Nanobody mutations against an RNA-binding S4 domain-containing protein

The target is an RNA-binding S4 domain-containing protein from Bacillota.

Target sequence: MTAKKIEITTEYIKLDSFLKFCGAALTGGQAKEMVKSGAVKVNNEICFQRGRKLKAGDEILIETAGARYVVEKKT

Starting nanobody, numbered sequentially along the chain: QVQLVESGGGLVQAGDSLRLSCAASGRTDSILLGGWFRQALGKEREFVAVIGLVAGRTYYTDSVKGRFTISRDNAKNTVYLQMNSLKPEDTAVYYCARDGGGPGWDPTDEGDYDYWGQGTQVTVSS

Structure prediction before any mutation:
């Protein structure tokens, strides 16, 4: 499955904000629940930190949904 | 350039079901969100439902929760709205919308959606 490229204009984006930014979560509550339940992997490791700073090249995976994203910097 | 075409509207009786379809064509690779809004005669357009096209999470306005189900078929670039237990209050023109996400995006704000269909009428008689 192909990772969805998500462009950011800042140096980083926090994980819970990223989930809303890309539409993986549609509310802040959904983003919080996804992270706290261990549903989200960053660079193939489960991440429980809502504030994890994501930078260009980071990959986000939600295996139960078959959803994979890669962070890219917009130039 | 994304074109959206709704279908499936019509005249039904209270308690009936309808399924709306929204087929997308054009450059859809950056589209992450599919939504439905509706506008009753003399009223402002209001949010109904939204789905994240990649991960499949959904969100609904309170008045349709439990009765309406939004879904998608990514192979067909189509988003659906299954409307069950229809009420006369559901009578409206239904619009599909699509967007690419981004900072500060709000699923209930029609101003946050870049692409819109032409609308399909749903009329529910008592």
């Amino acid at each position: 499955m192909t990772a969805k490229k998500i462009e950011i204009t800042t140096e980083y984006i926090k994980l819970d904000s990223f989930l809303k930014f890309c539409g993986a979560a549609l509310t802040g509550g959904q983003a919080k629940e996804m992270v706290k339940s261990g549903a989200v992997k960053v660079n193939n490791e489960i991440c429980f930190q809502r504030g994890r700073k994501l930078k260009a090249g980071d990959e986000i995976l939600i295996e139960t949904a078959g959803a994979r994203y890669v962070v890219e910097k917009k130039t | 350039q994304v074109q959206l075409v709704e279908s499936g509207g019509g005249l039904v009786q209270a308690g009936d079901s309808l399924r709306l379809s929204c087929a997308a064509s054009g450059r859809t690779d950056s589209i992450l969100l599919g939504g439905w809004f509706r506008q009753a005669l003399g009223k402002e357009r209001e949010f109904v439902a939204v789905i994240g096209l990649v991960a499949g999470r959904t969100y609904y306005t309170d008045s349709v929760k439990g009765r309406f189900t939004i879904s998608r078929d990514n192979a067909k670039n189509t988003v659906y709205l299954q409307m069950n237990s229809l009420k006369p209050e559901d009578t409206a023109v239904y619009y599909c919308a699509r967007d690419g996400g981004g900072p500060g995006w709000d699923p209930t704000d029609e101003g946050d959606y870049d692409y819109w269909g032409q609308g399909t009428q749903v009329t529910v008689s008592s």

All structures and binding changes here are computed predictions, not measurements.

1. Mutating glycine 52 to isoleucine and arginine 57 to leucine, both in the nanobody's CDR2, is expected to reduce affinity sharply. In the starting design, Gly52 grazes the target loop at Gly23 and Leu26, and Arg57 lies against target Met34. The variant has no reliable placement on the target. A branched side chain may not fit where glycine sat, but the two mutations cannot be separated.

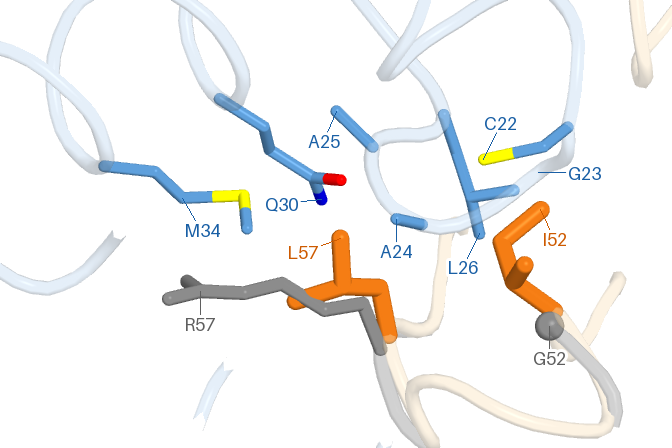
Arginine 57 to leucine and glycine 52 to isoleucine, laid onto the earlier pose near target Gly23, Leu26 and Met34, with old side chains gray, new ones orange and target residues blue. Only one of the repeated predictions is pictured each time, with dashes for its possible hydrogen bonds; a bond that most other predictions lack is treated as absent in the text.

2. With proline 103 to arginine in CDR3, the nanobody is predicted to bind better. Pro103 rested on the target's helical Phe21, which Arg103 only brushes, and binder Gly102 loses its backbone hydrogen bond to that residue. In exchange, binder Val54, Trp105 and Pro107 gain contacts with target Lys4, Phe21 and Leu26, respectively. Removing proline's constraint may let the loop settle differently. This becomes the best design so far.

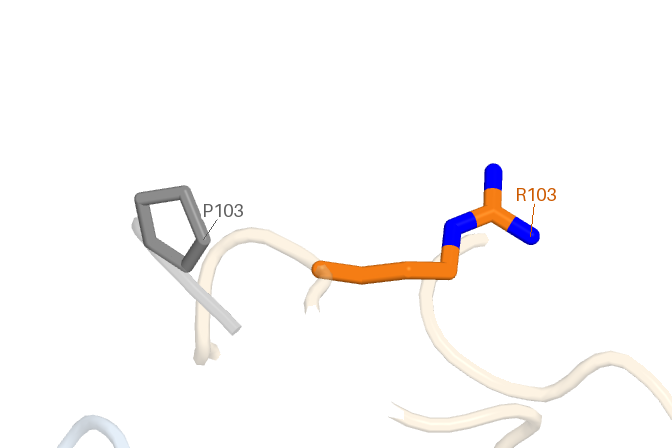
Proline 103 to arginine, with the old binder laid onto the new pose and no target residue close enough to draw.

3. The variant combining arginine 57 to serine in CDR2 with glycine 100 to isoleucine in CDR3 is predicted to bind much worse. In the best design so far, Arg57 contacts target Leu26 and Met34 and forms a salt bridge with Glu33. Serine keeps Leu26 but trades the others for a hydrogen bond to the target's Ala24 backbone. Position 100 makes no lasting target contact either way. The cost could lie in the lost salt bridge or in a less flexible CDR3.

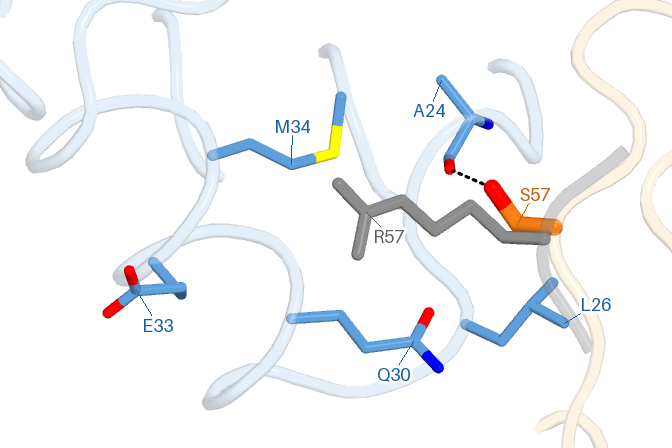
Arginine 57 to serine, with target Ala24, Leu26, Glu33 and Met34.

4. Glycine 52 to serine and alanine 55 to isoleucine, both in CDR2, are expected to reduce affinity greatly. The original small residues sit by the same target loop, Gly52 near Gly23 and Leu26, and Ala55 against Ala24. With both enlarged, no dependable complex emerges. Crowding is plausible, though it could come from either position.

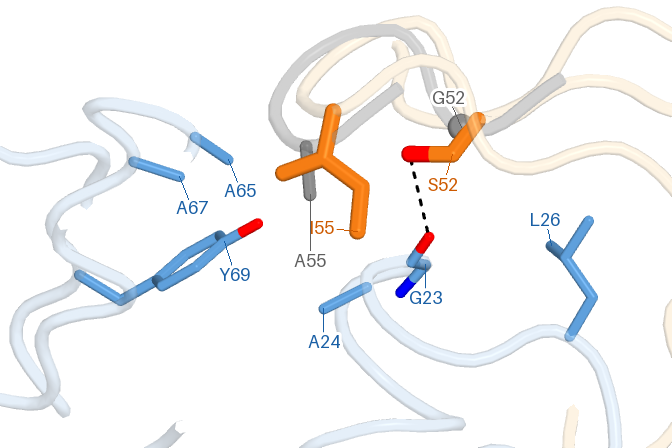
Alanine 55 to isoleucine and glycine 52 to serine, with target Gly23, Ala24, Leu26 and Tyr69.

5. Changing arginine 57 to asparagine and tyrosine 59 to isoleucine in CDR2 gives a variant predicted to bind far worse. Tyr59 had covered target Leu26 and Thr27, beside Arg57 and its salt bridge. The new binding geometry is uncertain, but asparagine lacks arginine's charge and reach, and isoleucine offers no flat ring to lay over the loop. Either loss could matter.

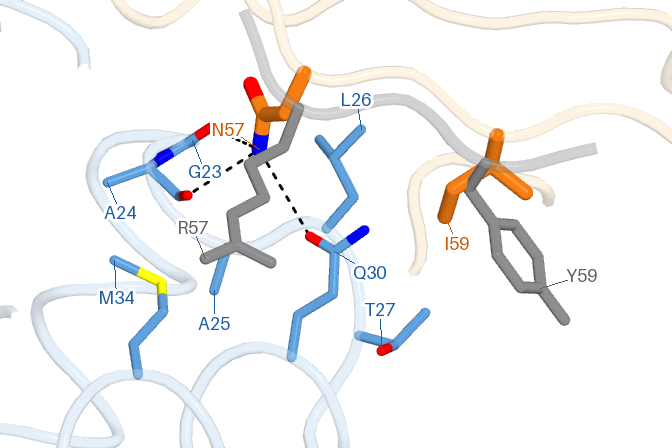
Arginine 57 to asparagine and tyrosine 59 to isoleucine, with target Leu26, Thr27, Gln30 and Met34.

6. Aspartate 29 to glutamine in CDR1, together with arginine 103 to methionine in CDR3, is expected to reduce affinity severely. Asp29 made a backbone hydrogen bond to Lys4 on a target strand, while Arg103 lightly touched target Phe21. The variant cannot be positioned with confidence. Both mutations remove a charge, and aspartate may have suited the nearby lysine, but these modest contacts do not explain so large a loss.

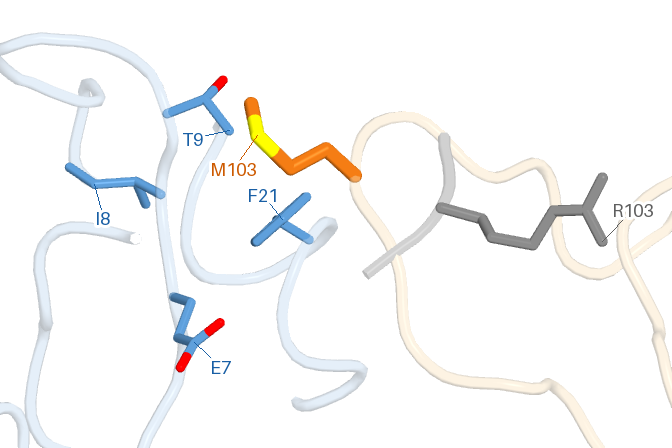
Arginine 103 to methionine, laid onto the earlier pose near target Glu7, Ile8, Thr9 and Phe21.

7. The single mutation leucine 33 to methionine in CDR1 is predicted to make the nanobody bind worse. Leu33 only skims target Gly23 and Leu26, whereas the longer methionine presses against both. The contacts therefore do not account for the result, although fixing a flexible side chain in place may cost more than the packing returns.

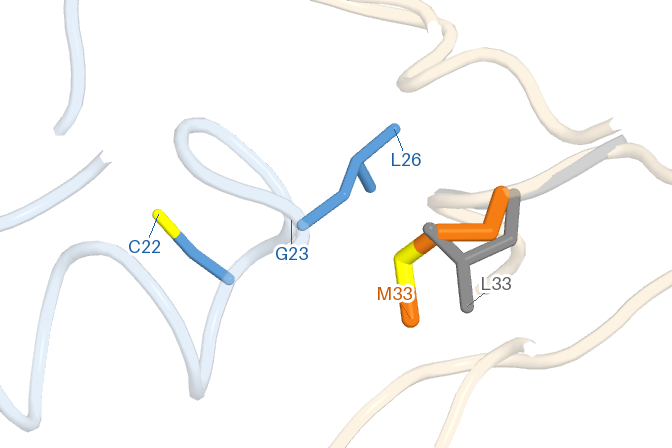
Leucine 33 to methionine, with target Cys22, Gly23 and Leu26.

8. Pairing arginine 57 to serine in CDR2 with glutamate 110 to leucine in CDR3 is expected to enhance affinity. As in variant 3, Ser57 gives up target Glu33 and Met34, keeps Leu26 and hydrogen-bonds to the Ala24 backbone. Neither residue at 110 holds a target contact, so any effect there is presumably indirect. The salt bridge appears dispensable, which casts suspicion on Ile100 in variant 3. Neither mutation can take sole credit, and both enter the best design so far.

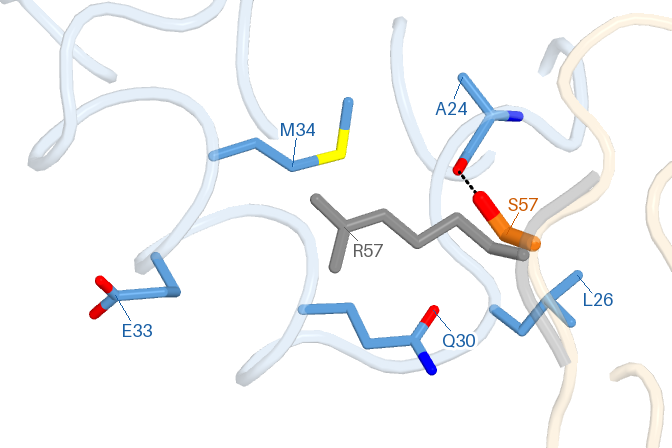
Arginine 57 to serine, with target Ala24, Leu26, Gln30, Glu33 and Met34.

9. Mutating leucine 32 to tryptophan in CDR1 is expected to reduce affinity drastically. Leu32 nestles among the target's strand residues Lys4 and Ile6 and its helical Cys22. With tryptophan, no convincing binding mode is found. As this is the only mutation, the likely reading is that the space suits a leucine but cannot take a rigid double ring.

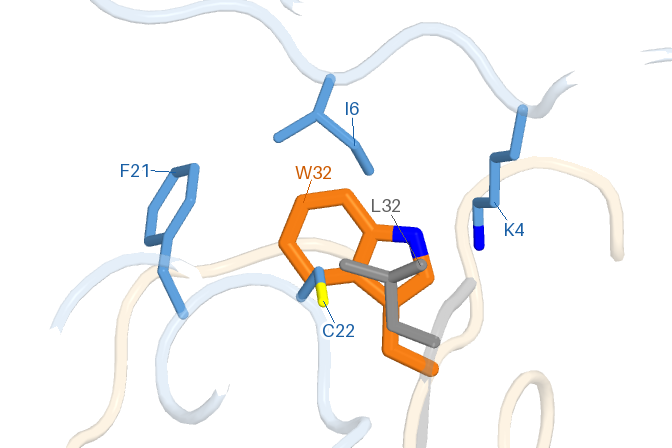
Leucine 32 to tryptophan, with target Lys4, Ile6, Phe21 and Cys22.

10. A variant carrying valine 54 to leucine and alanine 55 to glycine in CDR2 is predicted to bind much worse. Val54 lies across the target's strand residues Lys4, Ala67 and Tyr69, and Ala55 meets target Ala24. The variant's orientation is unresolved. Leucine could overfill valine's site, while glycine removes a contacting methyl group and may loosen the turn.

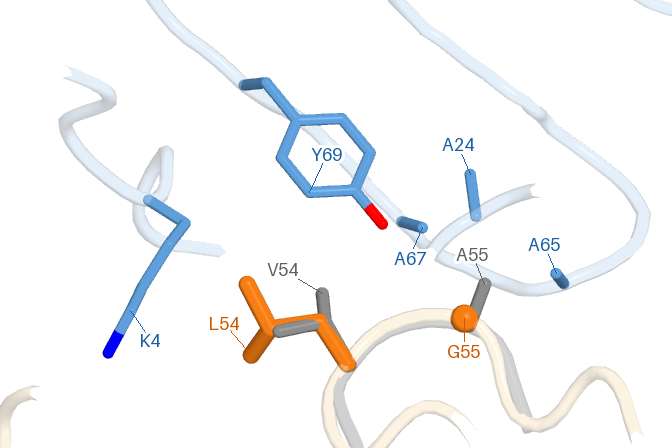
Valine 54 to leucine and alanine 55 to glycine, laid onto the earlier pose near target Lys4, Ala24, Ala67 and Tyr69.

11. For glycine 52 to leucine with tyrosine 59 to phenylalanine, both in CDR2, the prediction is far worse binding. Gly52 and Tyr59 both border target Leu26, and the variant yields no trustworthy complex. Phenylalanine keeps the ring that covered target Leu26 and Thr27, so the added bulk at 52 is the likelier cause. That fits variants 1 and 4, although Gly52 is never mutated alone.

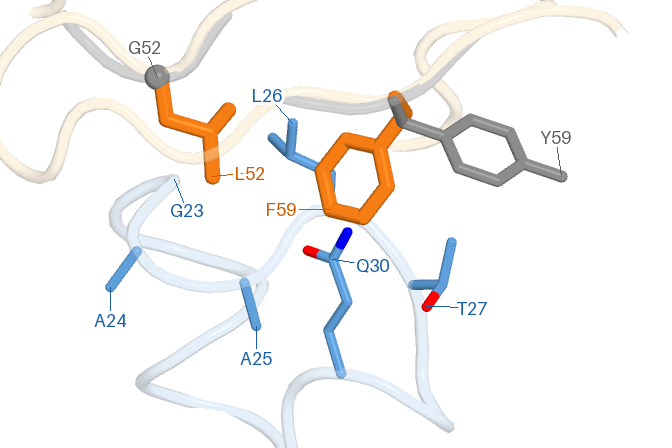
Tyrosine 59 to phenylalanine and glycine 52 to leucine, laid onto the earlier pose near target Gly23, Leu26 and Thr27.

12. With leucine 33 to methionine in CDR1 and aspartate 99 to serine in CDR3, the nanobody is predicted to bind better. Where Leu33 skimmed target Gly23 and Leu26, Met33 sits against Cys22 and Gly23. Position 99 has no steady target contact before or after. Elsewhere, binder Gly102 regains its backbone hydrogen bond to target Phe21, Arg103 hydrogen-bonds to target Thr10, and Val50 packs against target Leu26 as Pro107 draws away. Since Met33 alone was unfavorable in variant 7, its effect may depend on Ser99 or on the mutations from variant 8. Both new mutations are carried forward.

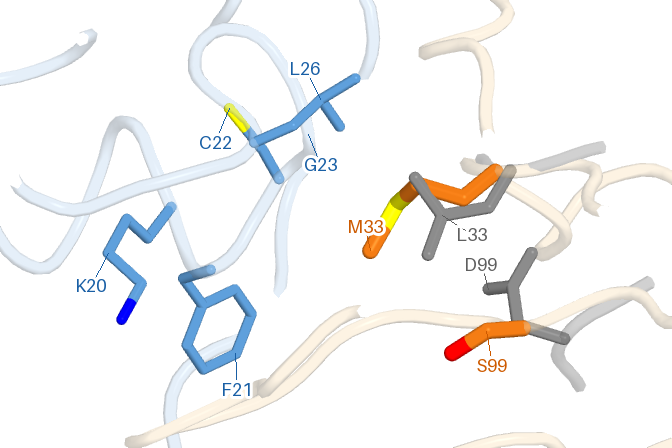
Leucine 33 to methionine and aspartate 99 to serine, with target Phe21, Cys22, Gly23 and Leu26.

13. Aspartate 112 to tyrosine in CDR3 is expected to leave affinity about the same. Neither side chain engages the target steadily, which probably explains why swapping a charge for an aromatic ring matters so little. The best design so far keeps Asp112.

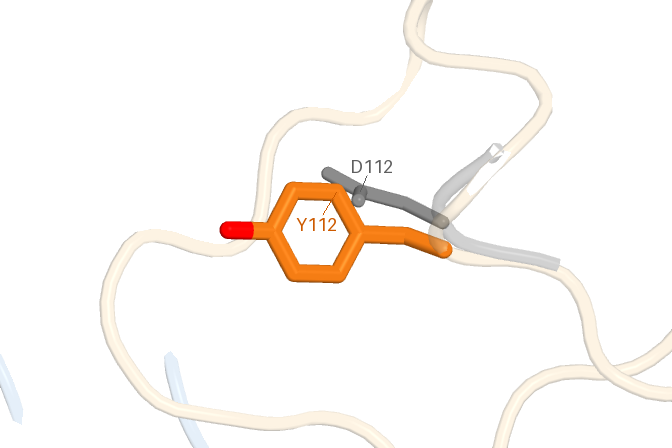
Aspartate 112 to tyrosine, with no target residue close enough to draw.

14. After mutation of glycine 102 to glutamate in CDR3, the nanobody is predicted to bind far worse. Gly102 forms a backbone-to-backbone hydrogen bond with target Phe21, whereas Glu102 loses it and makes only glancing contact. Glycine probably permits a close approach or a backbone conformation that glutamate cannot match.

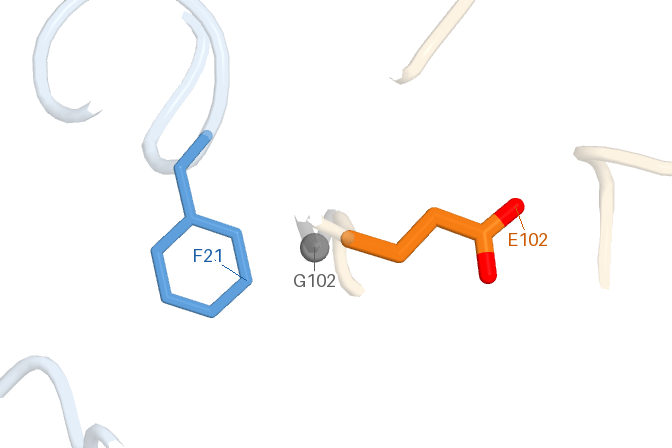
Glycine 102 to glutamate, with target Phe21.

15. Threonine 58 to proline in CDR2 and glycine 101 to lysine in CDR3 are together expected to reduce affinity steeply. Thr58 made a backbone hydrogen bond to the target's helical Gln30, and Gly101 sat at the edge of target Phe21. The variant has no well-defined placement. Proline restricts the backbone and lacks an amide hydrogen, while lysine adds bulk and charge beside Gly102, so either could be responsible.

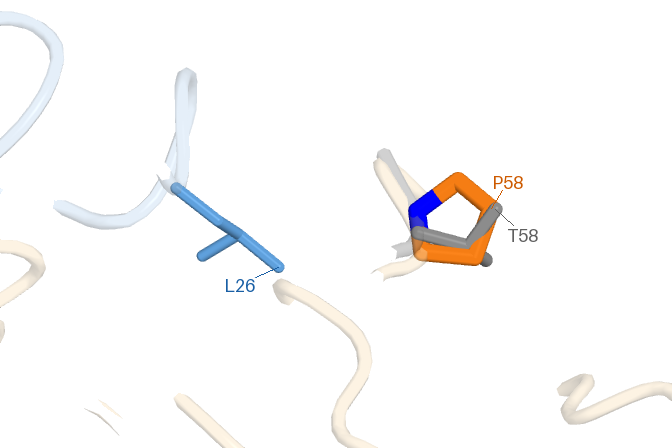
Threonine 58 to proline, with target Leu26.

16. Combining leucine 32 to tyrosine in CDR1 with proline 107 to valine in CDR3 gives a variant predicted to bind much worse. Leu32 filled the space by target Lys4, Ile6 and Cys22, while Pro107 had only marginal contact with target Leu26. No reliable complex results. As with tryptophan, an aromatic ring may be too large at 32, though losing the proline could also unsettle CDR3.

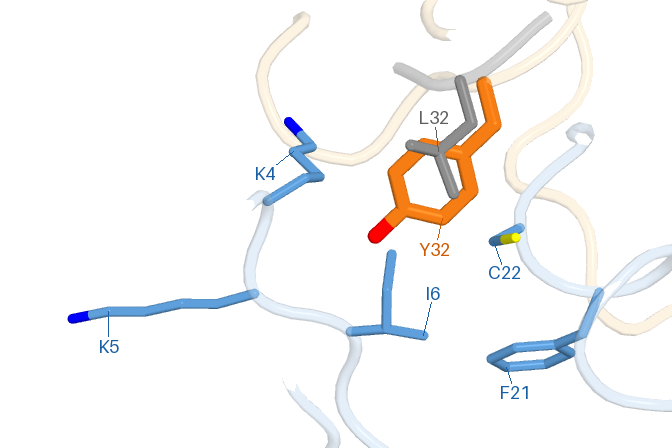
Leucine 32 to tyrosine, with target Lys4, Ile6, Phe21 and Cys22.

The best design overall is variant 12, which carries Met33, Ser57, Ser99, Arg103 and Leu110. It is predicted to bind far better than the starting nanobody, with a confidently modelled interface.

Final sequence: QVQLVESGGGLVQAGDSLRLSCAASGRTDSILMGGWFRQALGKEREFVAVIGLVAGSTYYTDSVKGRFTISRDNAKNTVYLQMNSLKPEDTAVYYCARSGGGRGWDPTDLGDYDYWGQGTQVTVSS

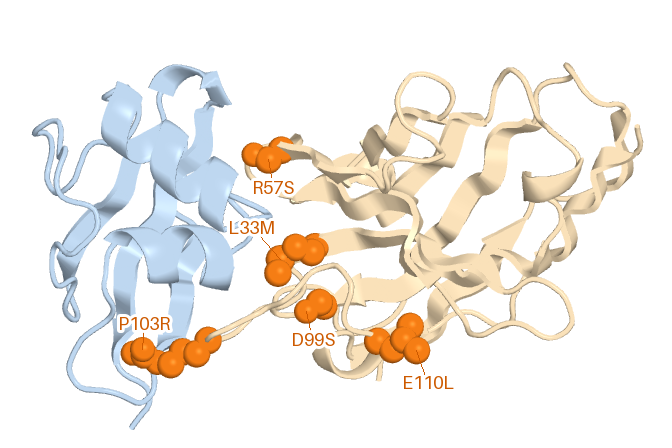
The final complex, with the target pale blue, the binder pale orange and side chains that differ from the start as orange spheres.

Against this target, the predictions favor compact nonpolar side chains supported by backbone hydrogen bonds. In CDR1, that means leucine at 32 against target Lys4, Ile6 and Cys22, with Asp29 bonding to Lys4. Met33 suits target Cys22 and Gly23, but is favorable only in combination with other mutations.

In CDR2, they favor valine at 54 on the target's strands, alanine at 55 against Ala24, and no side chain at 52. Binder Val50, Ser57 and Tyr59, along with Trp105 from CDR3, surround target Leu26. Serine's short polar side chain serves at 57 without a salt bridge, and Thr58 holds a backbone bond to target Gln30.

In CDR3, they favor glycine at 102 against target Phe21 and arginine at 103. That long polar side chain ends up lying along target Thr10, Ile13 and Phe21 and hydrogen-bonding to Thr10 and the Tyr12 backbone, while binder Trp105 makes a backbone bond to target Lys20. Ser99 and Leu110 accompany predicted gains, but their own contributions are unknown.

The predictions most clearly disfavor tryptophan at 32 and glutamate at 102. The paired mutations also argue, less conclusively, against tyrosine at 32, added bulk at 52, 54 or 55, proline at 58, and replacing the glycines at 100 and 101.